Redesigning a minibinder for a Rickettsia ankyrin repeat protein

The binder covers a largely helical surface of an ankyrin repeat family protein from Rickettsia, where aromatic rings alternate with acidic side chains and loops line the edges. Two helices of the 73-residue minibinder make the starting contacts.

Target sequence: MDLNLDAEDESDKYNWELYHQFEEIVYKGSDAEIKKILDQFSIQDFLHIPIIYQLISCKKLRLLKFLYKKGIPLTYEEWDGGNALHVACGAGGSLKMVKFLVENNILTNIHKKSEKFGDTPLTLAISYDHHDIVDYFKQKFNITSVTLKDLDVIIDRVKANYRRYYNIKKYYENQSKK

Starting binder: MSYLEEVLKEFEEDSREMAKEMRAKGMSEDEMKKILYRDQRNVITELSREGEDKKDIDDLRKKMRSVIEELAS

This is the structural model for those sequences.
Amino acid sequence: MDLNLDAEDESDKYNWELYHQFEEIVYKGSDAEIKKILDQFSIQDFLHIPIIYQLISCKKLRLLKFLYKKGIPLTYEEWDGGNALHVACGAGGSLKMVKFLVENNILTNIHKKSEKFGDTPLTLAISYDHHDIVDYFKQKFNITSVTLKDLDVIIDRVKANYRRYYNIKKYYENQSKK
Amino acid sequence: MSYLEEVLKEFEEDSREMAKEMRAKGMSEDEMKKILYRDQRNVITELSREGEDKKDIDDLRKKMRSVIEELAS
Repeated sequence: MDLNLDAEDESDKYNWELYHQFEEIVYKGSDAEIKKILDQFSIQDFLHIPIIYQLISCKKLRLLKFLYKKGIPLTYEEWDGGNALHVACGAGGSLKMVKFLVENNILTNIHKKSEKFGDTPLTLAISYDHHDIVDYFKQKFNITSVTLKDLDVIIDRVKANYRRYYNIKKYYENQSKK
Repeated sequence: MSYLEEVLKEFEEDSREMAKEMRAKGMSEDEMKKILYRDQRNVITELSREGEDKKDIDDLRKKMRSVIEELAS
């Protein structure tokens, strides 16, 4: 048996040629075209992934469900502790994606901090004005208010965009009147 | 300089500094690419949310890929 133990880098290597094919089509292809490329990925490719996170960012819920049904783990954490729930609450956020992850018990820690900026799924949903996701989290996890501590985490993310910060603050101040 | 040209310049400068740090830590080409392609994804997703033109975003993404491949190689 030719076990190349020094080639654990190769067993950990990501198929970048296949990833580039995927990247070329994920933003513009049909689900069928994307699925054809996804079928070429090994389980190890998915374990080293930006692929799952790109599907989430592009709101490809049907394809993500397809991978989940095939037994592909969706719980992968990036080097900074970020996971699929962070992505689902971020710039490409989608309530349907968040519900899929939470209600199937795939990822439920809405307070998990990433190491670089301390972002959590909750603070990301707030910073990107995903009111539907925030309302869902409040109802599902019995959160009665967004605290000033949560807002402080957001400040560094939005400080160059005063209008976004103001609108977030105004919205949550109005919720306290209800 | 256009907004997207500024985004590309900032991405290249940040990625070059990060690549130096990653090499100093002994990170492999694959590990460097994983990190840099995550940063690309984040930038592209932000621009899409901001409503930038899809053809312009696609062009930028390809230029960012070239930067990543150069820096990680």

Structures and outcomes alike come from computer prediction, with nothing measured. Mutations are always in the binder, and each mutant is compared with the parent sequence, the best design up to that point.

What does p.Ile35Val/p.Arg49Tyr do?

Result: Computed binding stays about level. Val35 rests against target Trp79 as isoleucine did. Tyr49 takes over arginine's contacts with target Ala91 and Tyr128, including the hydrogen bond to the Tyr128 backbone. The parent sequence stays.

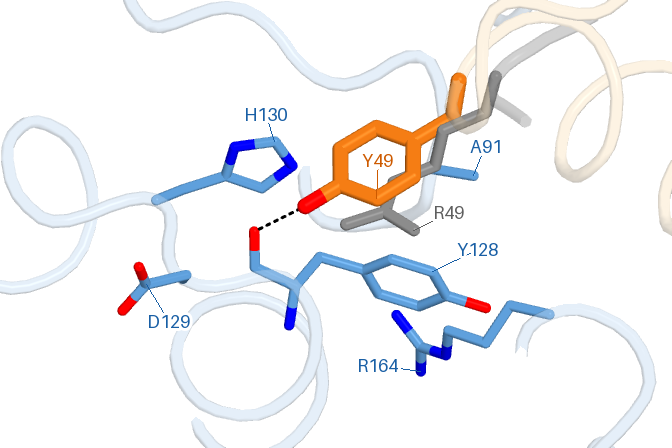
The p.Arg49Tyr site, with the old side chain gray, the new one orange and target residues, including Ala91 and Tyr128, blue. These views use one predicted model apiece and draw its polar contacts as dashes; only those that persist from model to model count as bonds in the text.

How does p.Asp30Met/p.Arg65Trp fare?

Result: Computed binding drops sharply. Met30 touches target Asp12, Tyr14, Trp16 and His48 but cannot keep aspartate's hydrogen bond to Trp16. Trp65 stays beside target His20 and hydrogen-bonds to Glu23, giving up arginine's salt bridge to Glu24. The new contacts apparently fail to repay these polar losses.

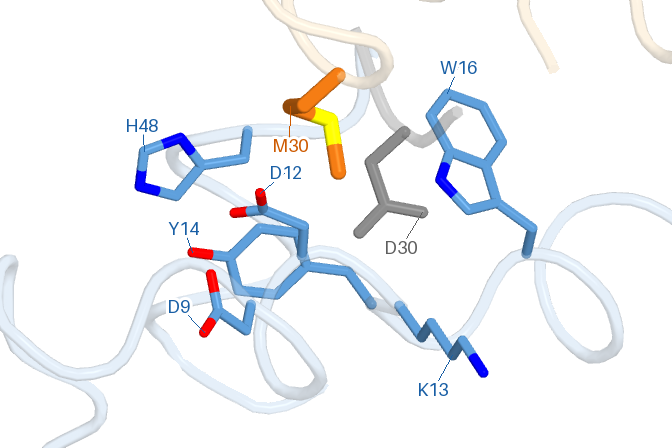
The p.Asp30Met site with target Asp12, Tyr14, Trp16 and His48.

What about p.Arg38Gln/p.Arg49Tyr?

Result: Predicted binding hardly changes, and the parent sequence is retained. Gln38 replaces salt bridges to target Glu78 and Asp80 with hydrogen bonds and loses touch with Trp79, while Tyr49 again stands in for arginine. A neutral polar group seems adequate at position 38.

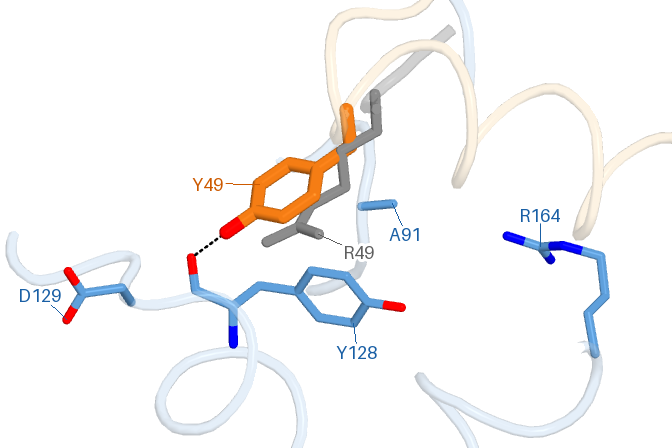
The p.Arg49Tyr site with target Ala91 and Tyr128.

What follows from p.Tyr37Leu/p.Arg38Gln?

Result: This mutant is predicted to bind far worse, and cannot be placed reliably on the target. Since Gln38 is tolerated in the previous mutant, suspicion falls on losing Tyr37, whose broad ring lies against target Trp16, Tyr19 and His20.

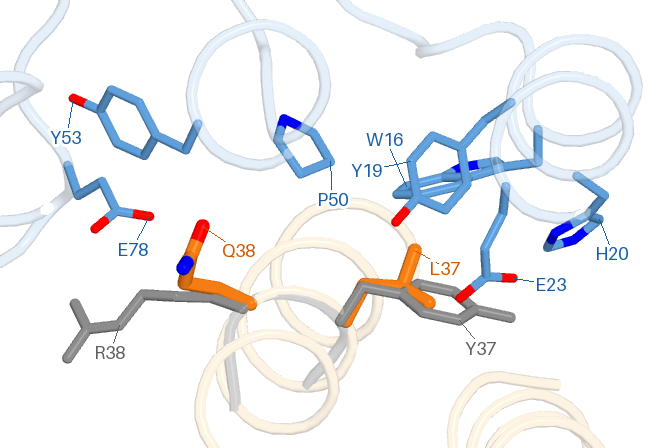
The p.Tyr37Leu/p.Arg38Gln mutant laid onto the parent's pose, near target Trp16, His20 and Glu78.

What is the effect of p.Lys33Phe/p.Arg61Leu?

Result: Computed binding falls steeply, leaving no trustworthy arrangement to inspect. In the parent sequence, Lys33 lies along target Trp16 and Arg61 forms salt bridges with target Glu23 and Glu24. Leucine cannot pair with those acids, though either mutation could be responsible.

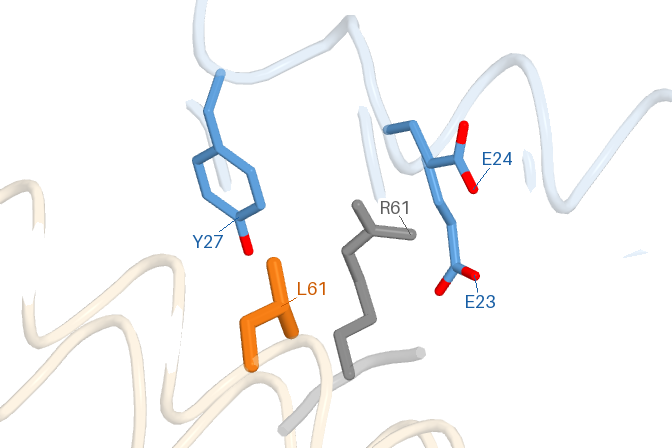
The p.Arg61Leu site with target Glu23, Glu24 and Tyr27.

How does p.Ile35Val/p.Glu46Asp compare?

Result: Computed binding goes down. Val35 still meets target Trp79. The shorter Asp46 keeps the hydrogen bond to target Tyr128 but no longer nestles against that residue or Ala91. With Val35 tolerated earlier, reduced reach at position 46 is the likelier cause.

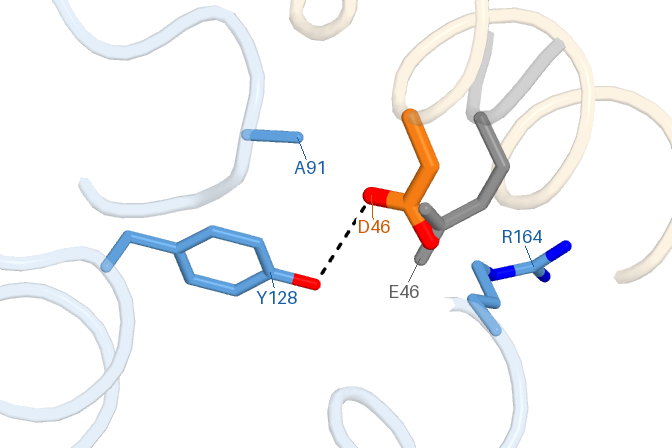
The p.Glu46Asp site with target Ala91 and Tyr128.

What happens with p.Tyr37Asn/p.Arg65His?

Result: The prediction is for much worse binding, with the binder's position uncertain. Asparagine lacks the ring that covers target Trp16, Tyr19 and His20, and histidine, short and mostly neutral, is a poor substitute in the salt bridge to target Glu24. Both losses may contribute.

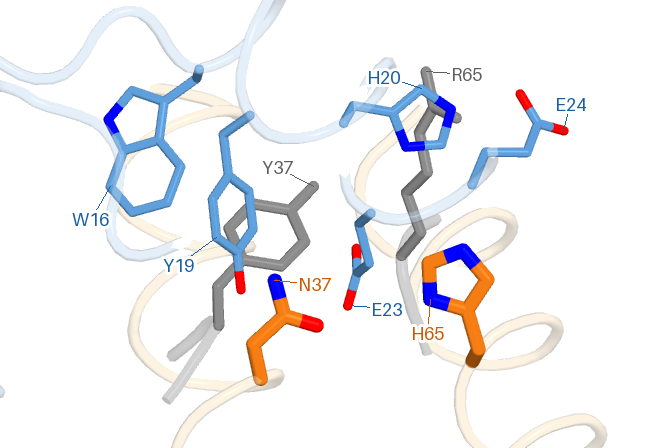
The p.Tyr37Asn/p.Arg65His sites with target Trp16, His20 and Glu24.

What does p.Gln40Arg/p.Arg41Leu bring?

Result: Computed binding goes up, and this becomes the parent sequence. Arg40 turns a hydrogen bond with target Glu23 into a salt bridge. Leu41 gives up a salt bridge to target Glu78 but settles against Tyr53, Gln54 and Ser57, a patch that plausibly suits a compact nonpolar side chain. The binder shifts, parting its Ile35 from target Trp79 and its Arg38 from Glu78.

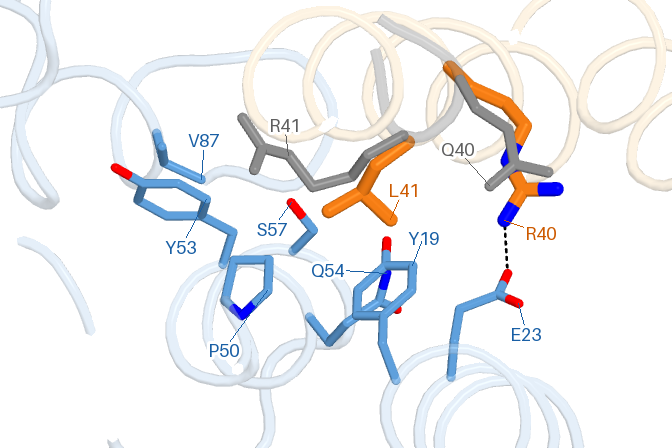
The p.Gln40Arg/p.Arg41Leu sites with target Glu23, Tyr53, Gln54 and Ser57.

What does p.Ile35Val/p.Arg49Tyr do in this background?

Result: Now the pair is predicted to bind better, and it is carried forward. The binder moves again, and Val35 recovers contact with target Trp79. Where arginine held only the backbone of target Tyr128, Tyr49 also lies against that residue and Ala91. Binder Arg38 regains its salt bridge to Glu78. The pair may help here because it restores contacts the starting design already had.

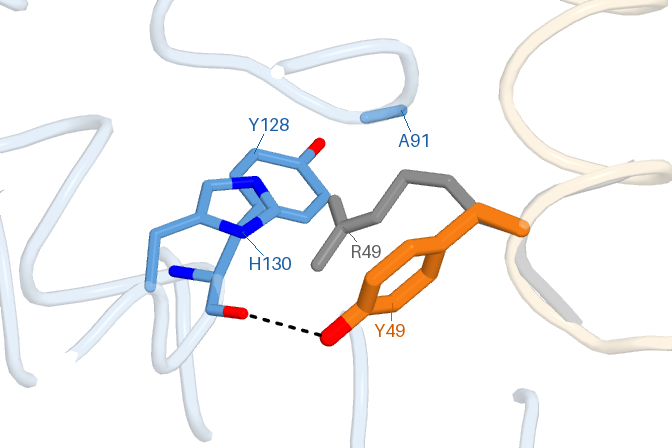
The p.Arg49Tyr site, with the old binder laid onto the new pose, beside target Ala91 and Tyr128.

How does p.Asp30Arg/p.Arg38Tyr turn out?

Result: Computed binding goes far down. Arg30 touches target His48 instead of hydrogen-bonding to Trp16 and the Lys13 backbone, so removing the like-charge encounter with target Asp12 brings no net benefit. Tyr38 stays against target Tyr53 and Glu78 without the salt bridge. Either change may matter.

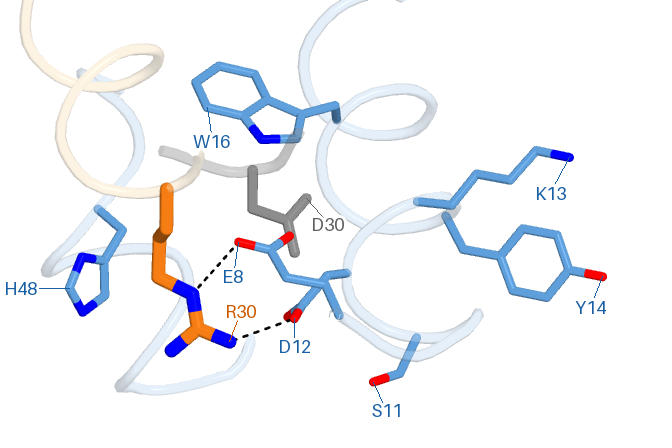
The p.Asp30Arg site with target Asp12, Lys13, Trp16 and His48.

And p.Glu50Met/p.Arg61Tyr?

Result: This mutant is expected to bind much worse. Met50 moves from target Arg164 and Ile168 to Tyr165. Tyr61 hydrogen-bonds to target Glu23 and Gln54, but the salt bridge to Glu23 is gone. Both mutations remove a charge facing an opposite one, which may explain the decline.

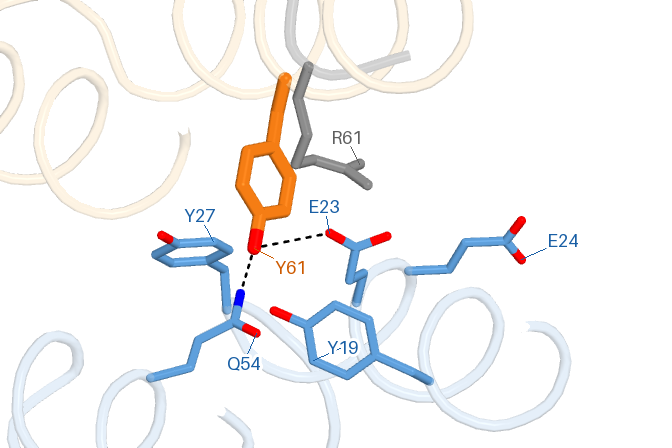
The p.Arg61Tyr site with target Glu23, Tyr27 and Gln54.

What comes of p.Lys34Ser/p.Asp39Val?

Result: Computed binding rises, making this the new parent sequence. Little Ser34 hydrogen-bonds to the backbone of target His48, a residue lysine both leaned on and bonded to. Binder Tyr37 gains contact with target Pro50, and binder Arg65 a hydrogen bond to His20, perhaps reflecting a closer fit. Position 39 makes no lasting target contact either way, so its role is unexplained.

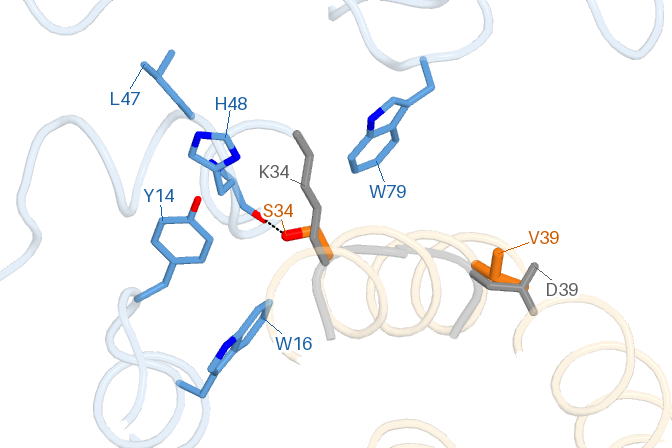
The p.Lys34Ser/p.Asp39Val sites with target Trp16, His48 and Trp79.

How does p.Asp30Leu/p.Arg61Tyr perform?

Result: Predicted binding is far worse, and no dependable complex emerges. Leu30 cannot supply aspartate's hydrogen bonds to target Lys13 and Trp16, nor Tyr61 arginine's salt bridges to target Glu23 and Glu24. Both positions feature in earlier steep declines, though never mutated alone.

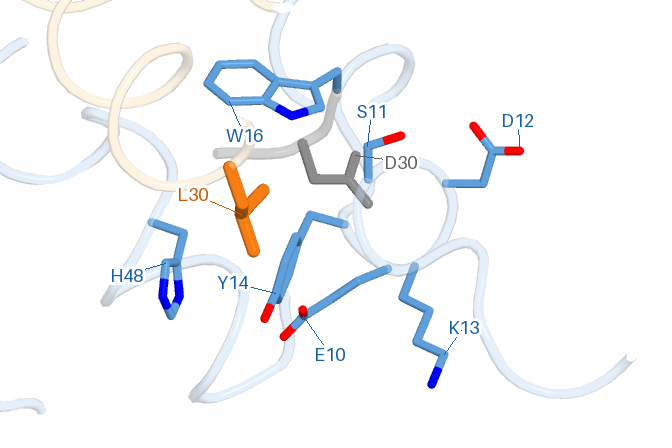
The p.Asp30Leu site with target Lys13, Tyr14 and Trp16.

What changes with p.Ile44Arg/p.Glu69Gln?

Result: The mutant is predicted to bind worse. Arg44 hydrogen-bonds to and lies against target Tyr27, which isoleucine only grazed, while position 69 remains marginal to target His20. The binder shifts, and its Tyr3 trades target Ile168 for Arg163. The local contacts do not explain the decline.

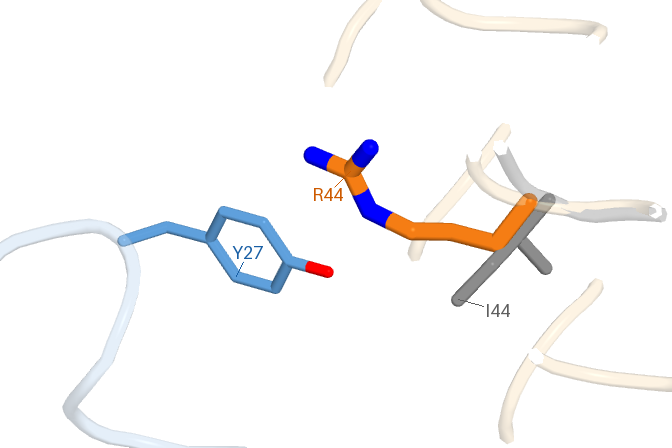
The p.Ile44Arg site with target Tyr27.

Where does p.Arg38Ser/p.Arg40Gln lead?

Result: Computed binding is essentially unchanged, so the parent sequence stands. Ser38 keeps a hydrogen bond to target Glu78, and Gln40 only brushes target Glu23. Both salt bridges seem dispensable, although a shift lets binder Met18 reach target Trp79 and may compensate. This hints that Leu41 mattered more than Arg40 in their shared gain.

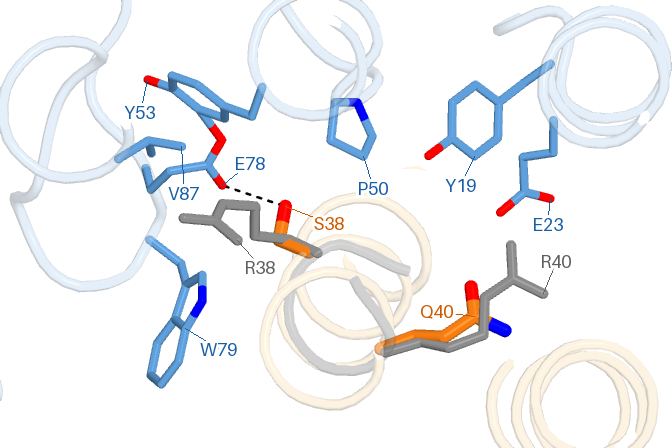
The p.Arg38Ser/p.Arg40Gln sites with target Glu23, Tyr53 and Glu78.

What does p.Glu46Lys/p.Glu50Lys produce?

Result: Computed binding goes down by a wide margin. Lys46 still hydrogen-bonds to target Tyr128 but no longer rests against it. Lys50 loses the salt bridge to target Arg164, and binder Tyr49 lets go of the Tyr128 backbone as the binder shifts. Positive charge near Arg164 is probably unwelcome.

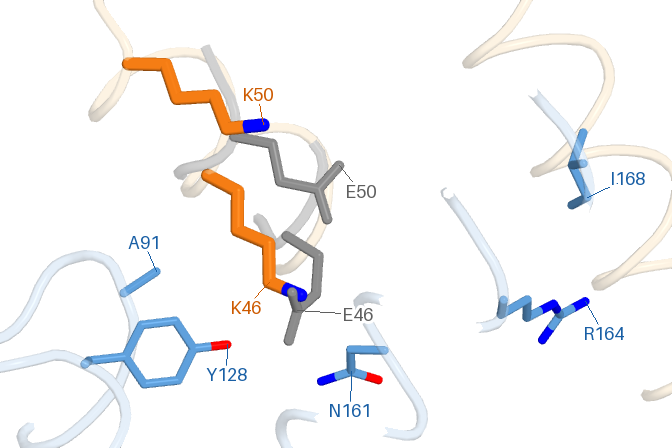
The p.Glu46Lys/p.Glu50Lys sites with target Tyr128 and Arg164.

The best design overall carries p.Lys34Ser/p.Ile35Val/p.Asp39Val/p.Gln40Arg/p.Arg41Leu/p.Arg49Tyr. It is predicted to bind far better than the start, with a confidently modelled interface.

Final binder: MSYLEEVLKEFEEDSREMAKEMRAKGMSEDEMKSVLYRVRLNVITELSYEGEDKKDIDDLRKKMRSVIEELAS

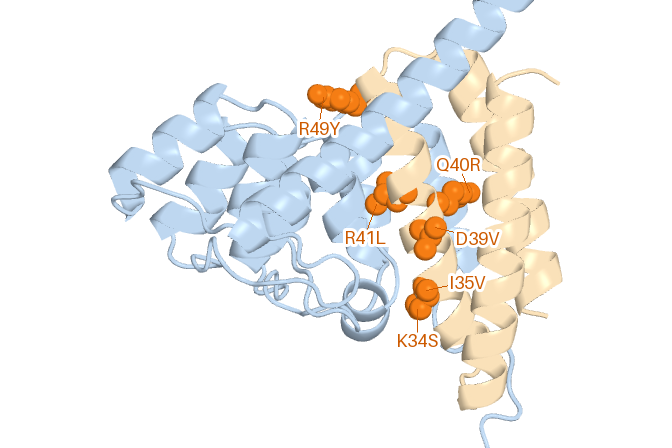
The final complex, with the target pale blue, the binder pale orange and side chains that differ from the start as orange spheres.

What does this target want from a binder? Because mutations come in pairs, single-position preferences are inferences. The predictions favor an aromatic ring at binder position 37 against target Trp16 and His20, leucine at 41 against Tyr53 and Gln54, valine at 35 beside Trp79, and tyrosine at 49 over Ala91 and Tyr128. They favor serine at 34 by the target's His48 backbone and aspartate at 30 bonding to Lys13 and Trp16.

Charge should match the surface: binder arginines at 61 and 65 facing the acidic stretch from target Glu17 to Glu24, and binder glutamates at 46 and 50 facing target Tyr128 and Arg164. Positions 38 and 40 accept neutral polar residues. The predictions disfavor removing the ring at 37, shortening Glu46, reversing the charges at 46 and 50, or trading the polar contacts at 30, 61 and 65 for hydrophobic or aromatic bulk.